Side-chain swaps in a nanobody against archaeal NusA

The target was the probable transcription termination protein NusA from Archaea, with this sequence: MVRLKLDQETLGLSLLMERISGVRVKDCFRDEDVLYFVVSPGYLGKAIGKGGANIKKIQTELGKKIRIIEFRDNMIDFVKNVIYPLKVAEVVEEENIVYIKDPNKKTKSLLIGRDGKNLKLINRAVKRFFSVDDVKVI

The starting nanobody, numbered sequentially along its chain, was: EVQLVESGGGLVQPGGSLTLSCAASGFTFSDYYMAWYRQAPGKKRELVAFITWHGLGAYMDSVKGRFTISRDNAKNSVYLQMNSLRAEDTAVYYCAALKKVGNILSWGQGTLVTVSS

All structures and binding outcomes here were predicted by computation, and none was measured.

1. The first candidate combined Y33->R, H54->G and Y59->L, and predicted binding was weaker than for the starting nanobody, which remained the reference (the best design so far). The binder's Y33 in CDR1 and H54 in CDR2 had both hydrogen-bonded to target E61, while Y59 only grazed target L15. The candidate could not be placed reliably on NusA. Losing the partners of E61 was a plausible cause, though no swap was tested alone.

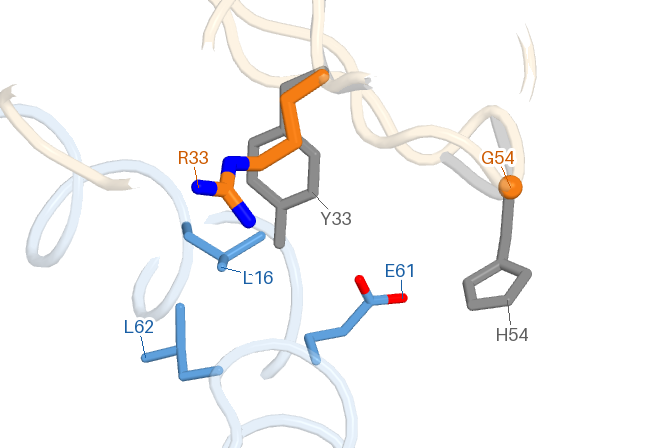
Y33->R and H54->G, overlaid on the earlier design's pose, with old side chains in gray, new ones in orange and target L16, E61 and L62 in blue. In every panel, a dashed line is a polar contact in that particular model; a bond that most other predictions lack is treated as absent in the text.

2. Y33->K together with Y59->V made the modelled interaction weaker. Lysine might have seemed a natural partner for target E61, but no dependable binding geometry emerged to replace the tyrosine's hydrogen bonds to that residue and its backbone. The valine, at a position beside target L15, could also have contributed.

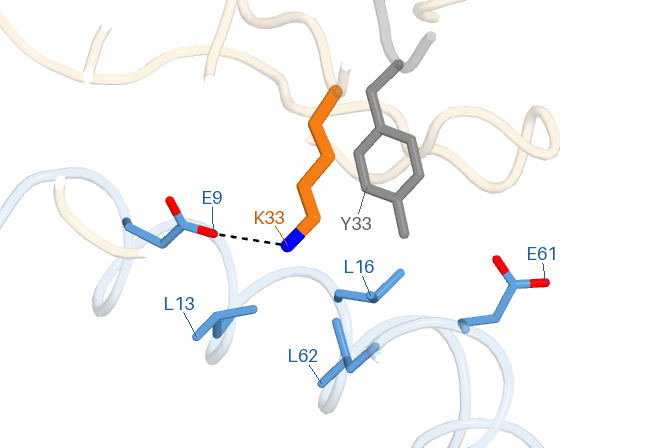
The Y33->K swap beside target E9, L13, L16, E61 and L62.

3. With Y33->D and G102->Y, computed binding went down. Aspartate put a negative charge where the binder had met target E61, and tyrosine added bulk at a CDR3 glycine that had brushed target E9. Either repulsion or crowding could have been responsible, but the predicted complex was too uncertain to tell.

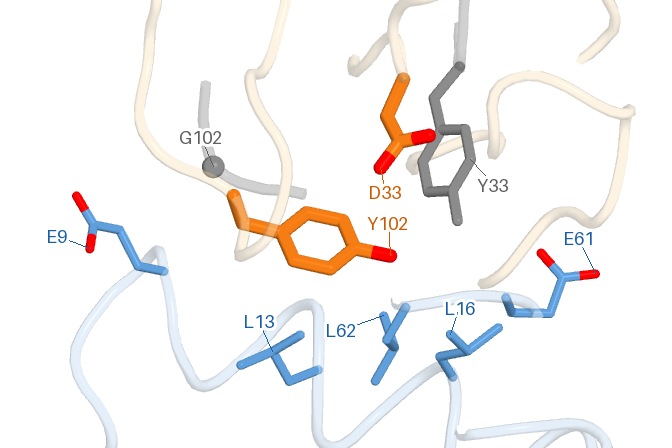
G102->Y and Y33->D with target E9, L13, L16, E61 and L62.

4. Y33->H, L56->I and V101->F came next, and predicted binding was far stronger. The nanobody shifted on the target. Its H33 lay against target L62 and hydrogen-bonded to that backbone, whereas Y33 had bonded to E61. I56 kept target R19 and exchanged I20 for L16 and E61. In CDR3, V101 had rested on target G12 and L13, but F101 reached R30, E32, D33, V34, L35 and K64, with a backbone hydrogen bond to R30. In the framework, binder Y37 picked up target Q8 and binder L47 met target L11. The salt bridge from binder K64 to target E18 disappeared, as did a close approach of like charges between binder K100 and target K64. No single swap could be credited, and all three were carried forward in the new reference.

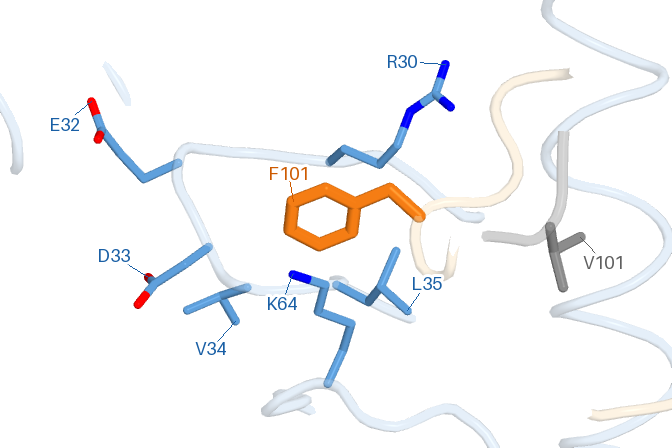
V101->F, with the old binder overlaid on the new pose, among target R30, E32, D33, V34, L35 and K64.

5. The CDR2 swaps F50->N, T52->R and G57->Y were predicted to destabilize the complex severely. In the reference, F50 covered target G12, L13, L16 and L62, T52 touched target L16 and hydrogen-bonded to E61, and the G57 backbone bonded to target R19. No credible docking remained. A polar residue on a hydrophobic patch, plus much larger side chains nearby, probably spoiled the fit.

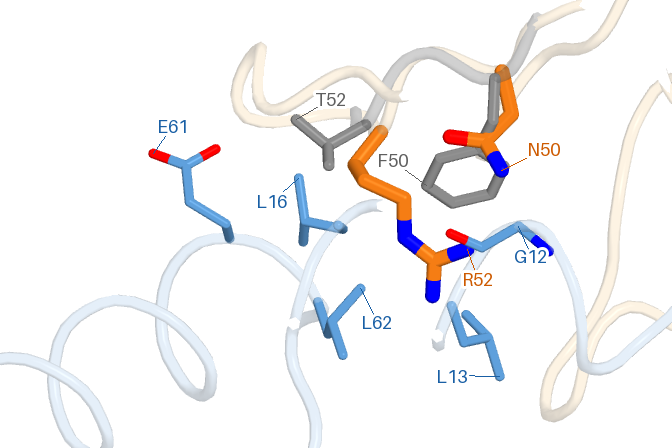
T52->R and F50->N, overlaid on the earlier design's pose, with target G12, L13, L16, E61 and L62.

6. F50->G alone sent computed binding sharply down. Glycine removed the ring that had spanned the target's helical residues G12, L13, L16 and L62, and the nanobody no longer had a well-defined position. This suggested that burying that nonpolar surface was a major support of the interface.

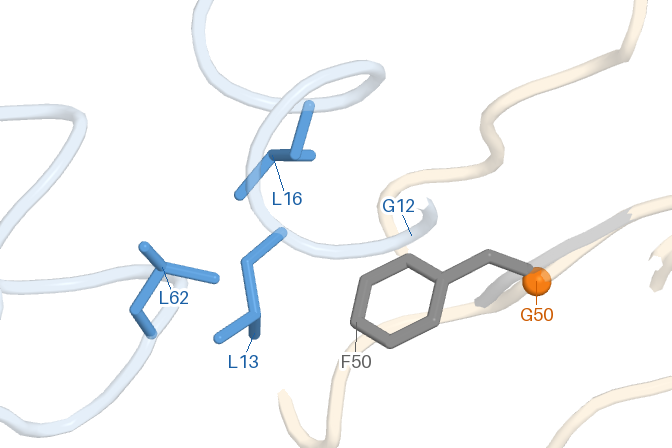
F50->G, overlaid on the earlier design's pose, facing target G12, L13, L16 and L62.

7. For F50->L with G102->P, the modelled interaction got weaker. Leucine still reached target G12 and L16 but fell short of L13 and L62, while proline settled against target E9, which glycine had only skimmed. Binder H33 and Y37 lost their hydrogen bonds to the target, although L47 and H54 gained others. Leucine may have been too small to stand in for the ring, but the proline could also have altered CDR3.

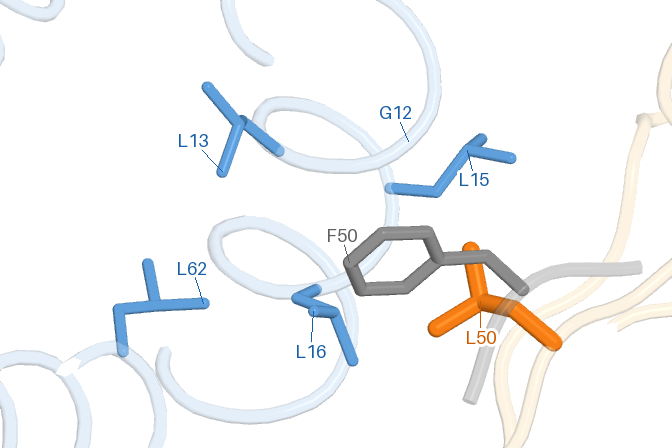
The F50->L swap with target G12, L13, L15, L16 and L62.

8. The single swap T52->I left predicted binding far weaker. Threonine had offered both a nonpolar contact with target L16 and a hydrogen bond to target E61. Isoleucine kept the branching but replaced the hydroxyl with a larger hydrocarbon group, and no trustworthy complex formed. The position appeared to need a small side chain, a hydrogen bond donor or both.

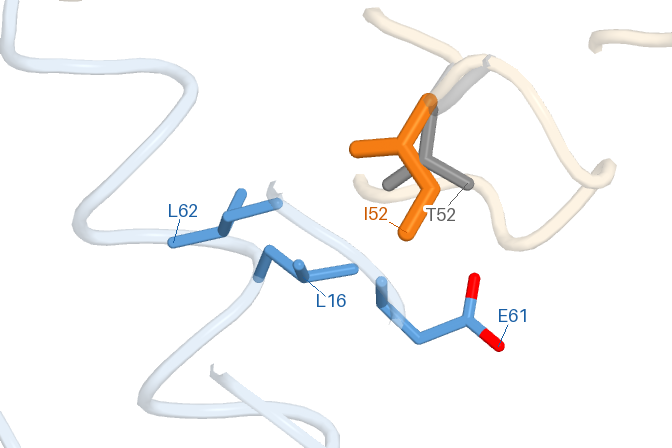
T52->I, overlaid on the earlier design's pose, near target L16, E61 and L62.

9. Y59->D was predicted to destabilize the complex greatly. The tyrosine had made only glancing contact with target L15, so its contacts did not explain why the candidate lacked a reliable binding mode. One possibility was that the ring supported the nanobody's own structure around CDR2.

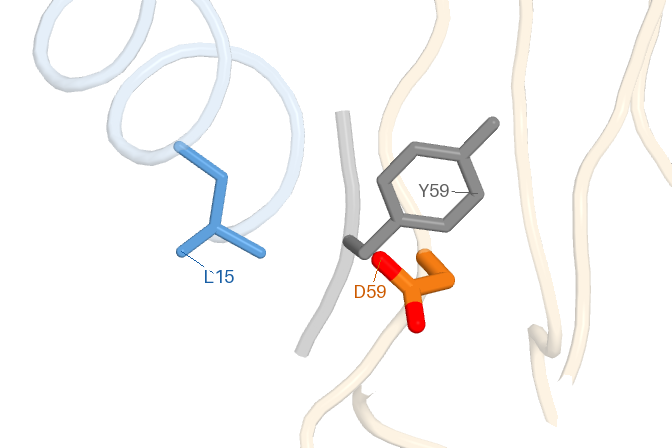
The Y59->D swap next to target L15.

10. With H54->K and I56->L, computed binding went up. K54 kept the histidine's contact with target T60 and extended to E61, where a positive charge was plausibly welcome, although no salt bridge was seen. Leucine, the starting residue at 56, held target L16, R19 and E61 and added I20, perhaps because its shape suited that helix better. The contributions were not separated, and both swaps entered the reference.

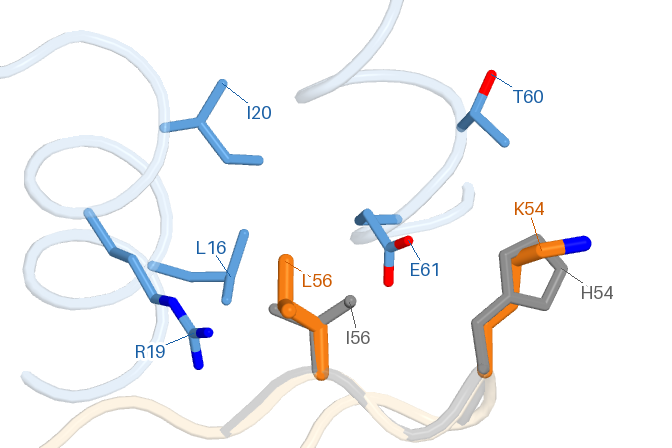
I56->L and H54->K against target L16, R19, I20, T60 and E61.

11. Pairing W53->L with L56->V weakened the modelled interaction. W53 in CDR2 had hydrogen-bonded to the backbone of target E61 and leaned on G63. Leucine, with no side-chain donor, scarcely reached target E61 and L62. The shorter valine at 56 also gave up target I20, so either reduction in size could have mattered.

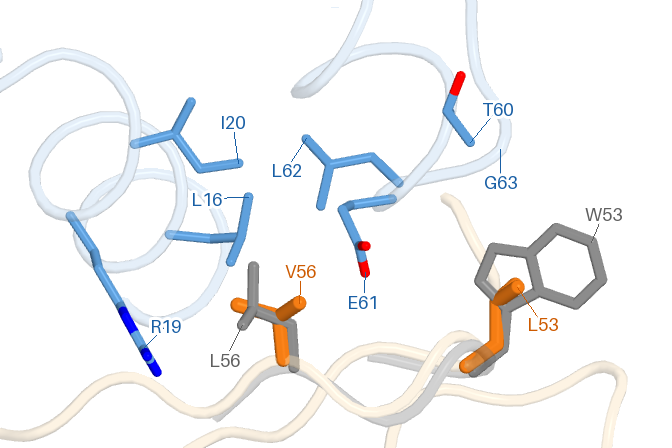
L56->V and W53->L with target L16, R19, I20, T60, E61, L62 and G63.

12. Predicted binding became much weaker with H33->L. Histidine had both touched target L62 and bonded to its backbone, whereas leucine found no lasting partner. The losses spread to the bond between binder Y37 and target Q8, and to the contacts of binder L47 and F50 with target L11 and L13, respectively. Although F101 gained target E9 and L13, the pattern suggested that H33 helped seat the whole nanobody.

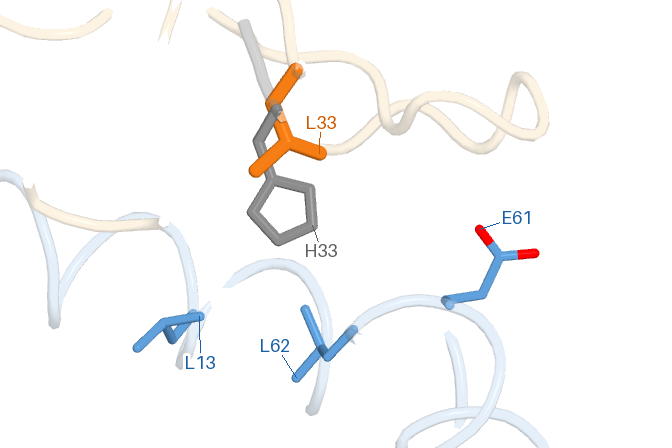
The H33->L swap near target L13, E61 and L62.

13. A candidate carrying W53->P and Y59->R showed a large drop in computed binding. Proline could not supply the tryptophan's hydrogen bond to the target E61 backbone, and arginine, like the tyrosine before it, merely brushed target L15. Binder H33 and Y37 also lost their hydrogen bonds, and F50 slipped off target L62. Proline may have distorted CDR2, but candidate 9 had shown that position 59 could matter despite little contact.

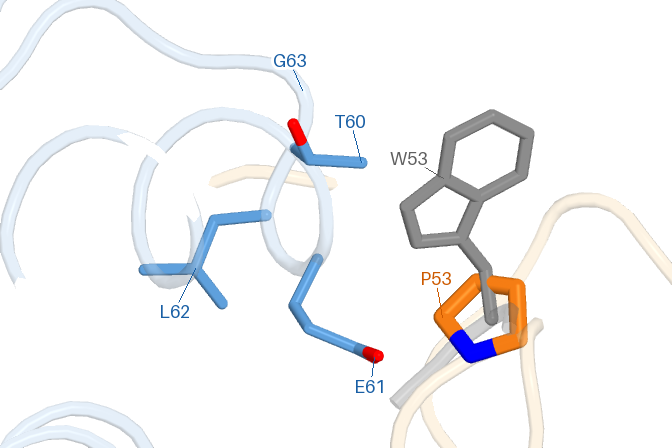
The W53->P swap beside target T60, E61, L62 and G63.

14. F50->Y made the modelled interaction far weaker. The ring stayed on target G12 and L16 but lost L13 and L62, and binder F101 lost target E32. Since the only addition was a hydroxyl, the likely explanation was that this nonpolar patch had neither room nor a partner for it.

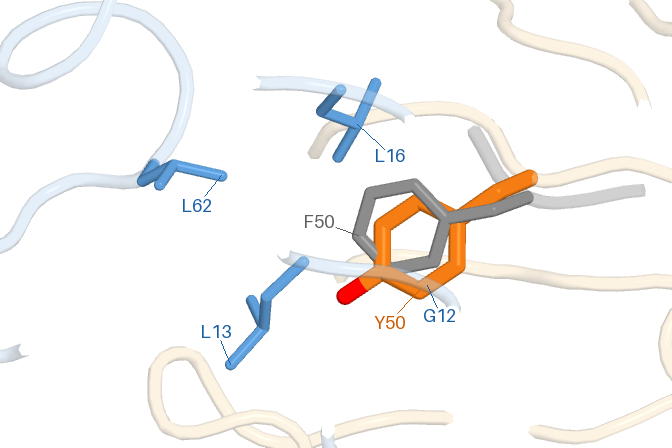
The F50->Y swap facing target G12, L13, L16 and L62.

15. D31->S and F101->D left predicted binding about the same, and the reference was kept. Neither residue at binder position 31 engaged the target consistently. D101 retained the contact and backbone hydrogen bond with target R30 but shed the ring's other contacts, and binder I104 lost its backbone bond to target E9. Attraction between aspartate and R30 might have offset those losses, or the serine might have helped indirectly.

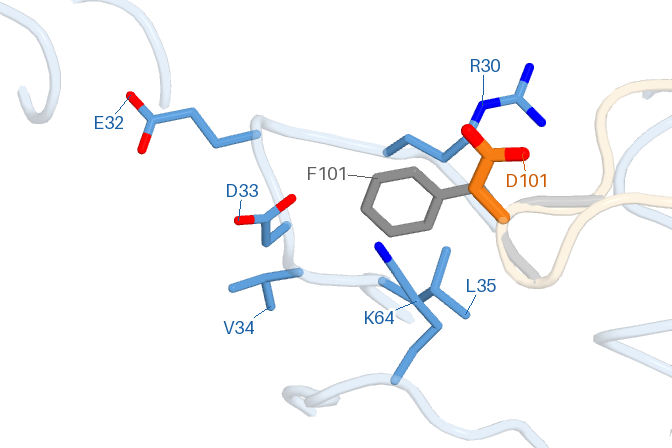
The F101->D swap among target R30, E32, D33, V34, L35 and K64.

16. F101->M was predicted to stabilize the complex, and this candidate became the reference. Methionine preserved the backbone bond to target R30 and lay against R30, D33, V34, L35 and K64, giving up only E32. Binder W107 also gained a contact with target Q8. A flexible side chain may have fitted this mixed polar and nonpolar surface more comfortably than a rigid ring.

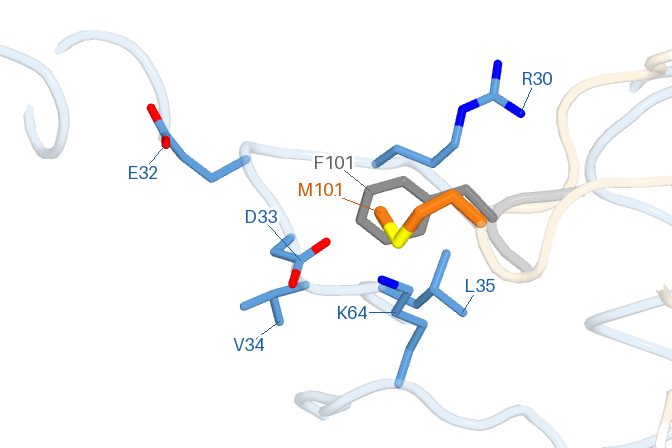
The F101->M swap with target R30, E32, D33, V34, L35 and K64.

17. After H33->W, computed binding went down steeply. Tryptophan rested on target L16 and did not reproduce the histidine's hold on L62. As with leucine here, binder Y37 lost its bond to target Q8, L47 left target L11 and F50 left target L13. New contacts from binder L47 and M101 did not compensate, and the larger ring probably pushed the interface out of register.

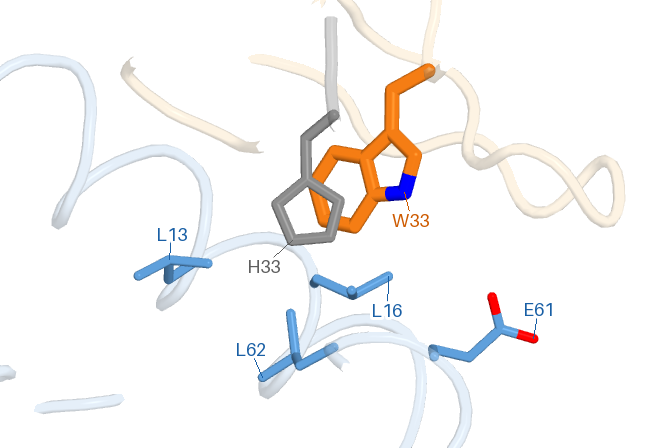
The H33->W swap near target L13, L16, E61 and L62.

The best design overall was candidate 16, which differed from the start by Y33->H, H54->K and V101->M. Its predicted binding was far stronger than that of the start, and its interface was modelled with confidence.

Its sequence was: EVQLVESGGGLVQPGGSLTLSCAASGFTFSDYHMAWYRQAPGKKRELVAFITWKGLGAYMDSVKGRFTISRDNAKNSVYLQMNSLRAEDTAVYYCAALKKMGNILSWGQGTLVTVSS

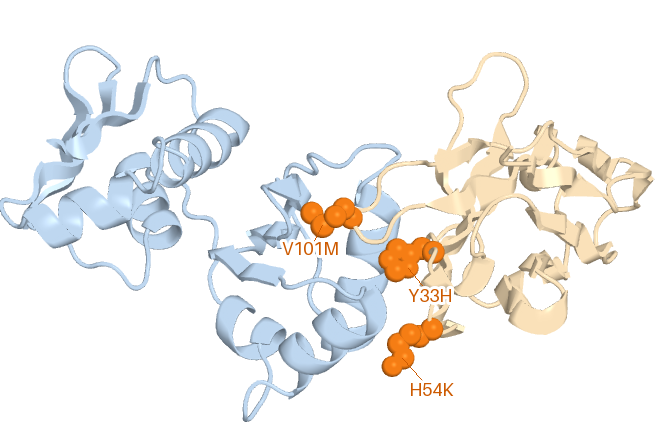
The whole final complex, with the target in pale blue, the binder in pale orange and the side chains that differed from the start as orange spheres.

Taken together, the predictions favored a binder that covered the target's nonpolar helical surface and made well-placed hydrogen bonds beside it. Binder position 50 did best with phenylalanine over target G12, L13, L16 and L62. Position 33 favored histidine, compact and able to bond to the target L62 backbone, and position 52 favored a small threonine bonding to target E61. Binder W53, K54 and L56 completed this region, though their swaps were tested only in combinations. Framework residues Y37, L47, M60 and W107 covered target Q8, L11 and L15.

Binder position 101 was more tolerant. Phenylalanine, aspartate and methionine all kept the backbone bond to target R30, and methionine gave the strongest predicted binding. The clearest things to avoid in the binder were removing the ring or adding a hydroxyl at 50, leucine or tryptophan at 33, isoleucine at 52, and aspartate at 59, where tyrosine was favored even though it hardly met the target.